# Fitting a minibinder to a MobA-like NTP transferase domain

Our target was a bacterial protein containing a MobA-like NTP transferase domain. The site lay along a beta strand, with a helix and several loops beside it, and the binder was a 64-residue miniprotein.

Target sequence: MSGIILASGFSRRMERDKLLLDINGMTIIERVIKTVCESYVDEVIMIYRKNEIKEIAKRYGIKTVFNKRAKLGQSEAVKLGIISSSKDVKGYMFFMGDQPFLKVEAINNIINVFKSGKYQLVVPIFDGKRGNPVIFSRDLRQQLLNISGDIGGRAVIQGLGDKVGFVYFNNRKIGMDIDTWENYLNCREWG

Starting binder: QLERFDGIRIIDIYENSDGDLVVTVVTKDDFEAESRKIAKYIKELLKKLGYKKPNLIIIIEKEQ

Structure prediction before any mutation:
Amino acid sequence: MSGIILASGFSRRMERDKLLLDINGMTIIERVIKTVCESYVDEVIMIYRKNEIKEIAKRYGIKTVFNKRAKLGQSEAVKLGIISSSKDVKGYMFFMGDQPFLKVEAINNIINVFKSGKYQLVVPIFDGKRGNPVIFSRDLRQQLLNISGDIGGRAVIQGLGDKVGFVYFNNRKIGMDIDTWENYLNCREWG
Amino acid sequence: QLERFDGIRIIDIYENSDGDLVVTVVTKDDFEAESRKIAKYIKELLKKLGYKKPNLIIIIEKEQ
């Protein structure tokens, strides 16, 4: 399992880089990195744009890849993660850099469903809403390499039917992303 | 009001290290379309069985 952290996006709804904001003494991105490193993923790759984020990742000894095409959309980060993965991984698990409340056990439950061998795609649902991290089977590699813009993996999901596994989480907080100042201010004491 | 999900079967239950109750269910329902309603049904069913955990993780298996 290749764990790919997507950390090259732009903070368009916030005036500052949201991934460097502090929650109880740790940046948002460091919380993500730490949690992913503690999970069942076999390797961790972070796709970044800003050097400060790279410097944080160095402390965890993970692979980092600069996204010089970040302005072309999230699809470029997804492709970079796949290309940078080990050739023999069985799946790609995509983590958003702005989800600091994910738990190791939640990640591991999603991975264990994929390891059953029944699914090409495993999708978490947080209190009724699809979220991340999503696992894509290596069998979908070519489709993932052909996406464009900010659509991400949604186009690849269509038509898979019974090949899609779901894991439902009653607690929506663990899947919460931070997109606005209001999101951040409401949850900065969580932890 | 939740009897329309009475075809749902629980095939495994355990508690993970975070204290979550992890439940594997088999269903013919479209889980993505009905996820909140199915989760509510499972939560009520587990309460009747004596489980009182606040955090629930549901693993969905389609009936084949």

All structures and binding changes here came from computer prediction, and none was measured at the bench.

In the starting model, the binder's fourth strand made backbone hydrogen bonds to target Y168 and N170, while its helix covered target I125, F166 and Y168. Each design was compared with the parent sequence, the best one up to that point. Changes always refer to binder residues.

## 1. Y14->I + E32->N

Y14, on the second strand, hydrogen-bonded to target N109, and helix residue E32 rested against target F166. The pair was predicted to impair binding severely. No reliable complex emerged. Isoleucine cannot make tyrosine's hydrogen bond and asparagine has less reach than glutamate, so either could have been responsible.

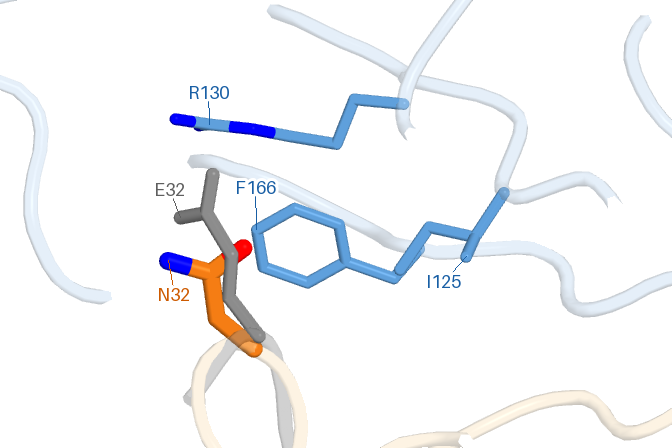
E32->N near target I125, R130 and F166, with the old side chain gray, the new one orange and target residues blue. In every panel, a dashed line is a polar contact in that particular model; the text goes by what most predictions agree on, which may be fewer bonds.

## 2. F31->Y + I60->V

Helix residue F31 lay against target I125, F166 and Y168, while I60, on the fourth strand, grazed target Y119 and F166. The calculation strongly disfavored this design and could not place it with confidence. A hydroxyl may have suited that greasy patch poorly, though the smaller valine could also have mattered.

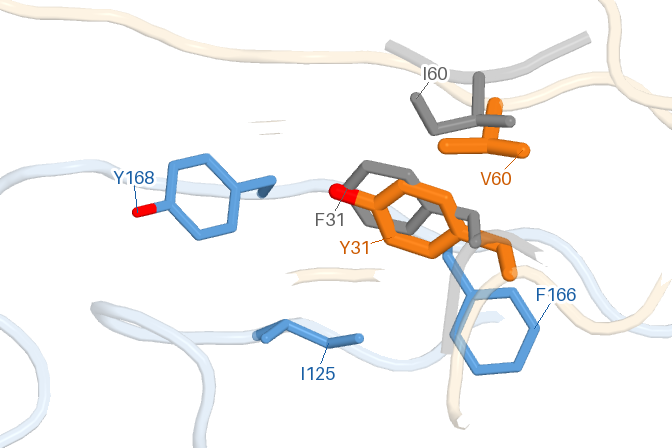
F31->Y + I60->V with target I125, F166 and Y168.

## 3. I57->V + E61->Q

On the fourth strand, I57 touched target F169 and E61 formed a salt bridge with target K118. Predicted binding was essentially unchanged. Valine kept the F169 contact and glutamine only brushed K118, suggesting that this salt bridge was dispensable.

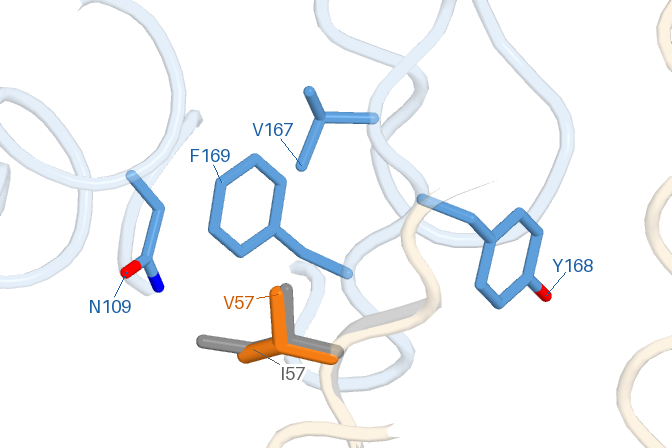
I57->V with target N109, V167, Y168 and F169.

## 4. K43->Y + I58->K

K43, in the helix, hardly reached target N170, whereas I58 both leaned on target Y168 and hydrogen-bonded to its backbone. The result was a far poorer predicted binder, with no dependable pose. Lysine can make the same backbone bond, so any harm at 58 probably came from replacing a hydrophobic, strand-favoring side chain with a charged one.

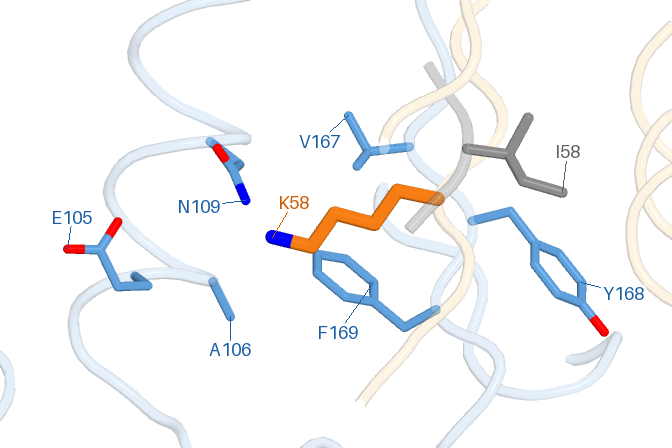
I58->K laid onto the earlier design's pose, with target E105, A106, N109 and V167 through F169.

## 5. E32->Y + L56->F

E32 touched target F166, and L56 lay against target N170, sharing a backbone hydrogen bond with it. These changes were predicted to destabilize the complex. Y32 reached target I125, R130 and F166 and hydrogen-bonded to R130, but F56 had no lasting contact. Binder Y14 also lost its bond to target N109, and K62 its salt bridge with target D162. The losses apparently outweighed the gains.

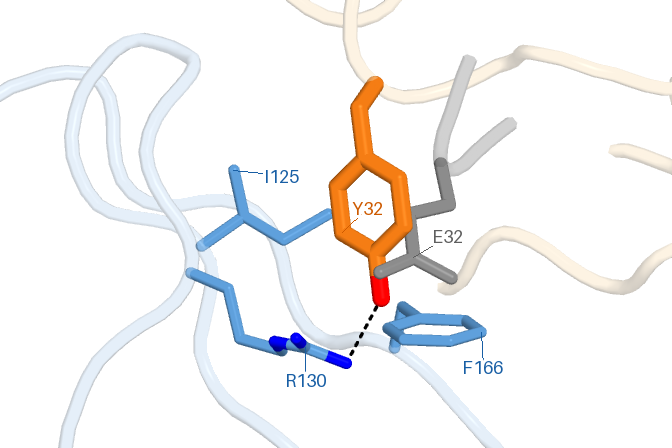
E32->Y with target I125, R130 and F166.

## 6. Y14->G + D18->N + I57->K + I58->V

Y14 bonded to target N109, loop residue D18 touched target E105, and I57 and I58 met target F169 and Y168. Predicted binding was greatly diminished, and the placement became uncertain. Glycine can loosen a strand and lysine put charge on a hydrophobic contact, but no single cause could be separated out.

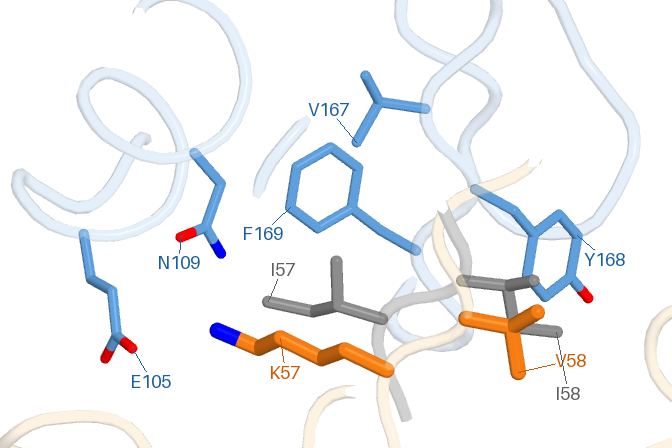
I57->K + I58->V with target E105, N109 and V167 through F169.

## 7. F31->I + K43->Y

F31 covered target I125, F166 and Y168, and K43 skimmed target N170. This design was a better predicted binder and became the parent sequence.

The binder shifted, leaving I31 against F166 alone and Y43 without a stable partner. Binder D18 gained a hydrogen bond to target N112, and E32 reached target K129 and the R130 backbone. Meanwhile binder Y14 let go of target N109, and N16 and S17 left target E105. Perhaps the smaller residue at 31 allowed a better seating. Since Y43 was tolerated here, I58->K looked the likelier problem in design 4.

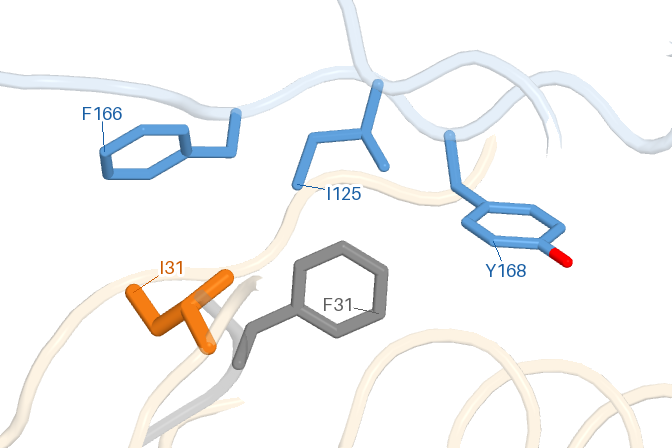
F31->I with target I125, F166 and Y168.

## 8. D12->E + I59->V

D12, on the second strand, had no consistent target contact, and I59, on the fourth, sat against target V113 and Y119. Together the changes were predicted to boost binding, and both were carried forward.

E12 formed a salt bridge with target K118, plausibly thanks to its extra methylene. V59 kept the old contacts and added target G165, as though the strand had settled closer. Binder D18 also met target Y40 and I58 rested against target Y168, while E32 left target K129.

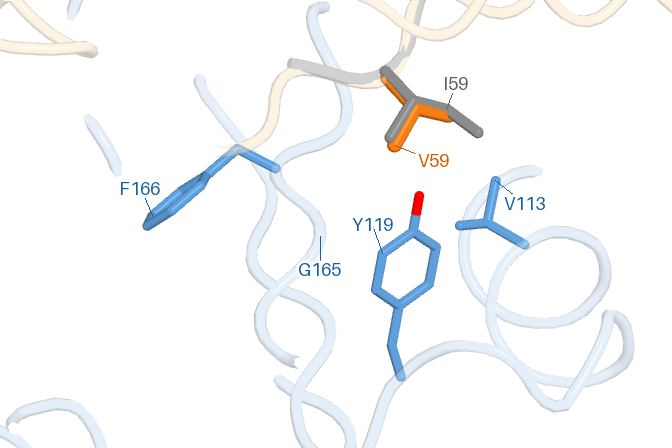
I59->V with target V113, Y119, G165 and F166.

## 9. D20->K + L21->H + I60->M + E61->Q

On the third strand, D20 grazed target N109 and N112, and L21 had no regular contact. I60 bonded to the backbone of target F166, while E61 paired with target K118 and hydrogen-bonded to target Y119. The calculation favored the combination, making it the new parent sequence.

K20 formed a salt bridge with target E105, and M60 kept its backbone bond while reaching target Y168. Q61 held Y119 without the salt bridge, and H21 stayed off the interface. Binder Y43 gained contact with Y168, though E32 lost its bond to the target R130 backbone. Complementary charge and fuller coverage of Y168 were plausible reasons, but neither was tested alone.

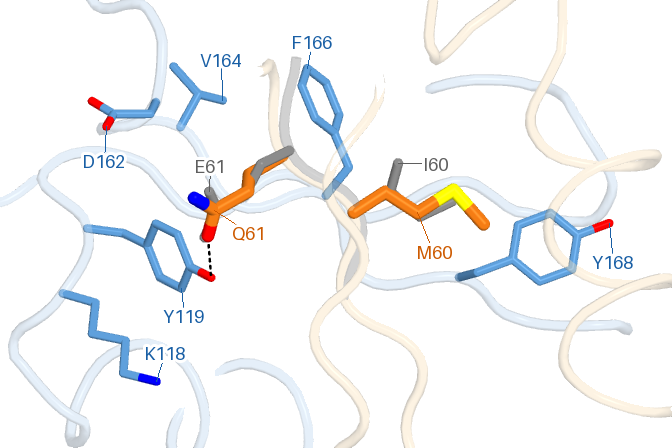
I60->M + E61->Q with target K118, Y119, D162, V164, F166 and Y168.

## 10. A39->I + I58->R

Helix residue A39 sat against target Y168, whose backbone bonded to I58. The model predicted a major destabilization and found no trustworthy pose. Isoleucine may have crowded Y168, while arginine brought positive charge to position 58, as lysine had in design 4.

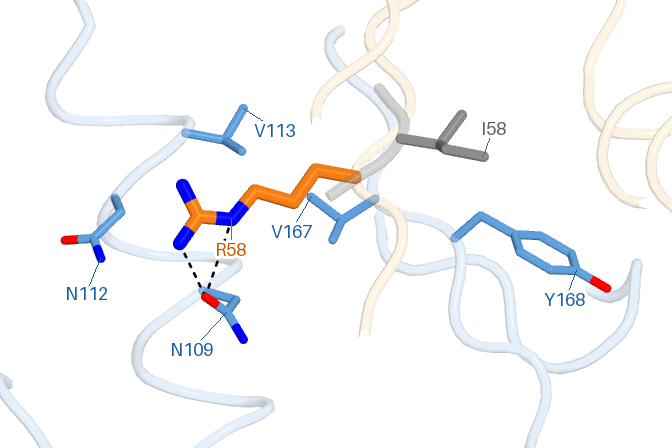
I58->R with target N109, N112, V113, V167 and Y168.

## 11. T27->S + K62->P

T27, on the third strand, had no persistent contact, and K62, late in the fourth, just brushed target G161 and D162. The calculation was indifferent, so the parent sequence stayed. S27 remained unengaged and P62 settled against G161. Proline was probably tolerated because it lay beyond the paired backbone.

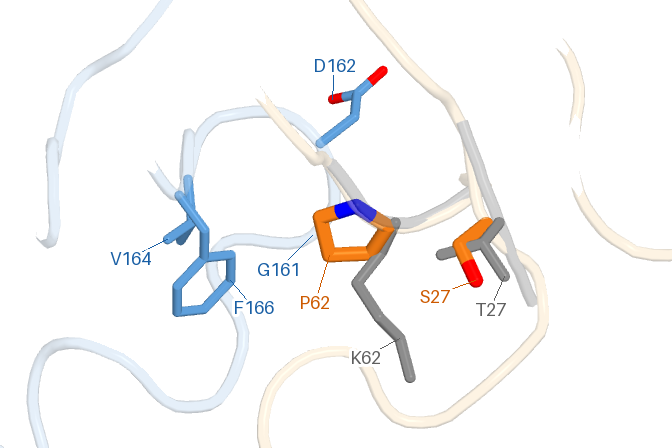
T27->S + K62->P with target G161, D162, V164 and F166.

## 12. I57->V + Q64->N

I57 now rested on target N109, and the terminal Q64 hydrogen-bonded to target D162. This was an equally good predicted binder. Both shorter side chains preserved those interactions, so the extra length seemed unnecessary.

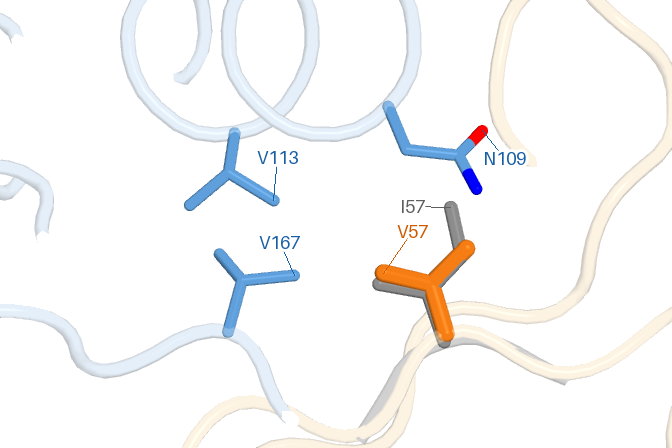
I57->V with target N109, V113 and V167.

## 13. D18->S + K62->Y

D18 hydrogen-bonded to target Y40 and N112, while K62 lightly touched target G161 and D162. Predicted binding held steady. S18 gave up the hydrogen bonds and Y62 lay against target F166. Either the effects cancelled or neither mattered much.

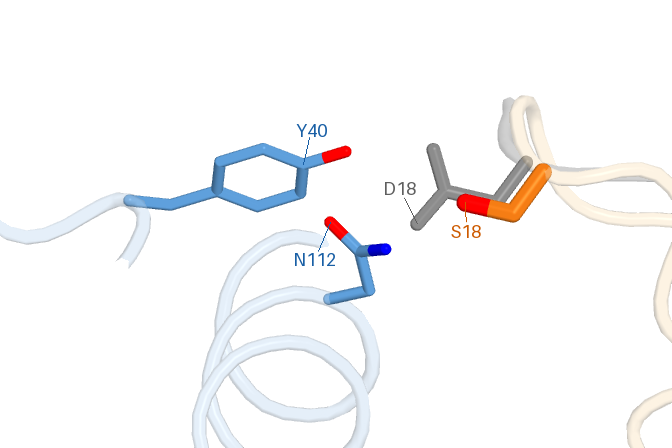
D18->S with target Y40 and N112.

## 14. T24->S + Q64->M

T24, on the third strand, skimmed target K118 and Y119, and Q64 bonded to target D162. The changes were predicted to leave the complex about as stable. S24 stayed marginal, and M64 touched target G161 and D162 without a hydrogen bond, suggesting that the terminal bond contributed little.

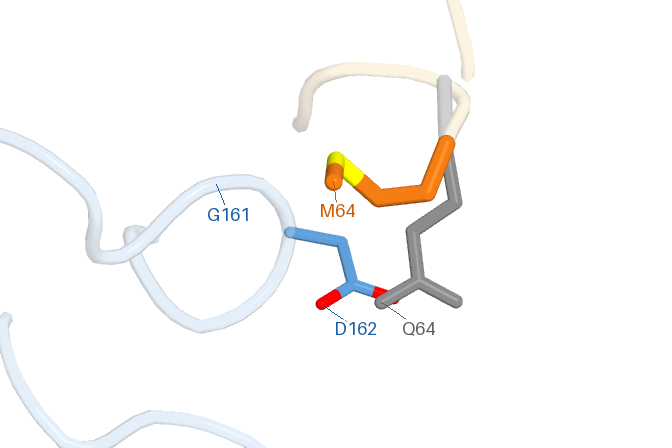
Q64->M with target G161 and D162.

## 15. K20->H + A39->H + M60->N + K62->R

K20 paired with target E105, A39 and M60 touched target Y168, and K62 grazed target G161 and D162. This set was predicted to diminish binding sharply, and no credible pose remained. Mostly neutral histidine would weaken the salt bridge at 20 and could crowd position 39, while asparagine would remove hydrophobic cover at 60. Any of these might have contributed.

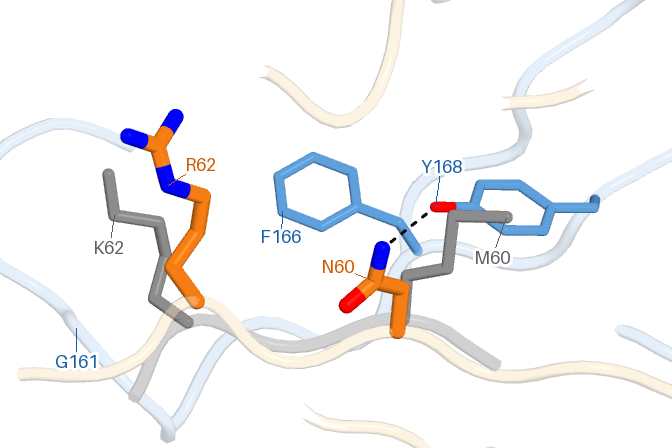
M60->N + K62->R with target G161, F166 and Y168.

## 16. E32->Q + Q64->R

E32 formed a salt bridge with target R130, and Q64 bonded to target D162. The design was neither favored nor disfavored by the calculation. Q32 still touched R130, and R64 touched D162 without forming a salt bridge. Charge appeared to matter little at either position.

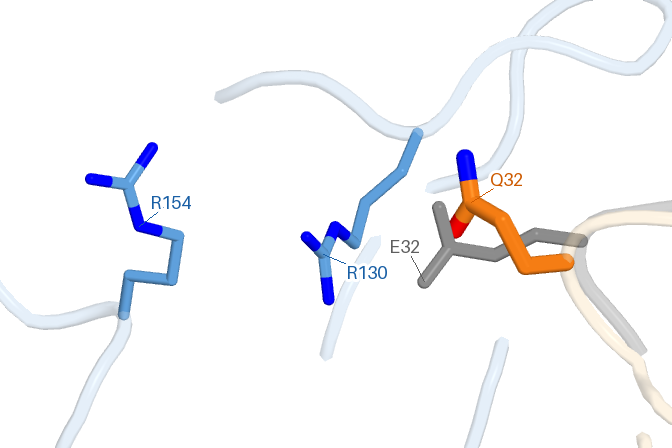
E32->Q with target R130 and R154.

## 17. I8->V + K62->P

I8, on the second strand, had no sustained target contact, and K62 had only a glancing one with target G161 and D162. Binding was predicted to stay much the same. V8 remained off the interface and P62 again met G161, consistent with permissive positions.

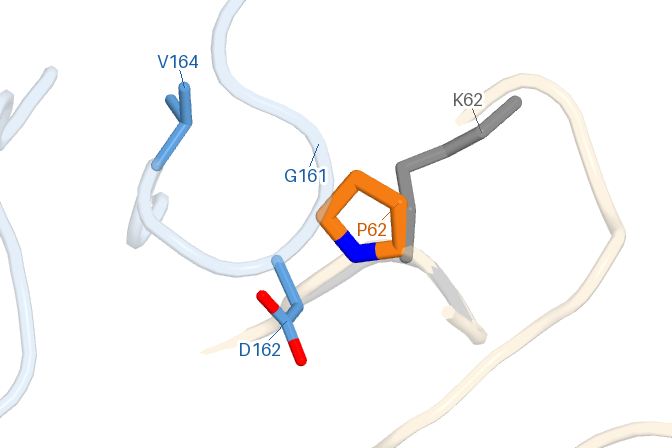
K62->P with target G161, D162 and V164.

## 18. V59->E + K62->R

V59 nestled against target V113, Y119 and G165, while K62 hardly touched target G161 and D162. The pair was predicted to impair binding and was dropped.

E59 gained a salt bridge with target K118 and a hydrogen bond to Y119, but lost G165. Binder T24 also bonded to K118, and E32 met target F166. R62 stayed peripheral, so the likelier cost was stripping water from a carboxylate beside hydrophobic V113.

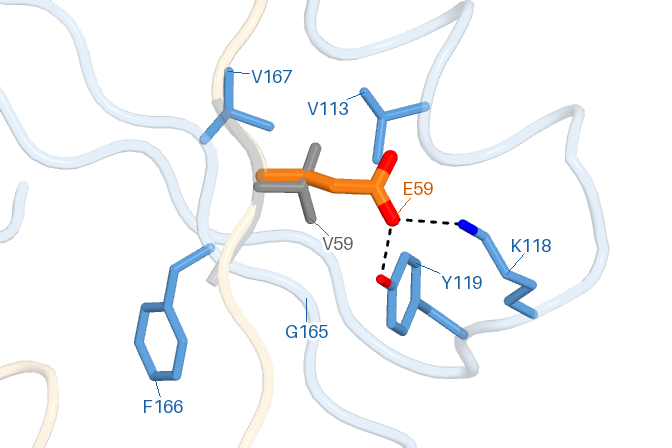
V59->E with target V113, K118, Y119 and G165 through V167.

## What this target wants from a binder

The best design was design 9, a far better predicted binder than the start, with a confidently modelled interface. It carried D12->E + D20->K + L21->H + F31->I + K43->Y + I59->V + I60->M + E61->Q.

Final binder: QLERFDGIRIIEIYENSDGKHVVTVVTKDDIEAESRKIAKYIYELLKKLGYKKPNLIIVMQKEQ

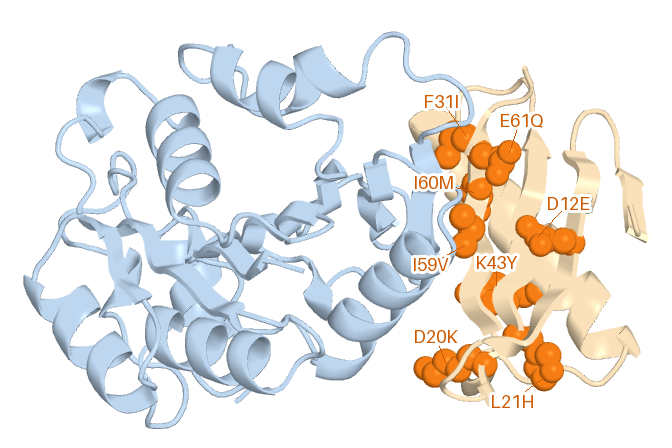
The whole final complex, with the target pale blue, the binder pale orange and side chains that differ from the start as orange spheres.

The predictions favored a binder strand paired with target F166 and Y168 through the backbone of M60 and I58, with isoleucine at 58, valine at 59 and methionine at 60. On the binder helix, they favored I31 against F166, and small S35 and A39 with aromatic Y43 around Y168. At the edges, binder E12 and K20 complemented target K118 and E105, and R36 paired with target D127. Binder positions 62 and 64 accepted varied side chains.

The calculation disfavored designs with charge at 58 or 59, bulk at 39, tyrosine at 31 or asparagine at 60, although each came with other changes. Overall, the predictions favored a snug hydrophobic center with its charged partners kept at the rim.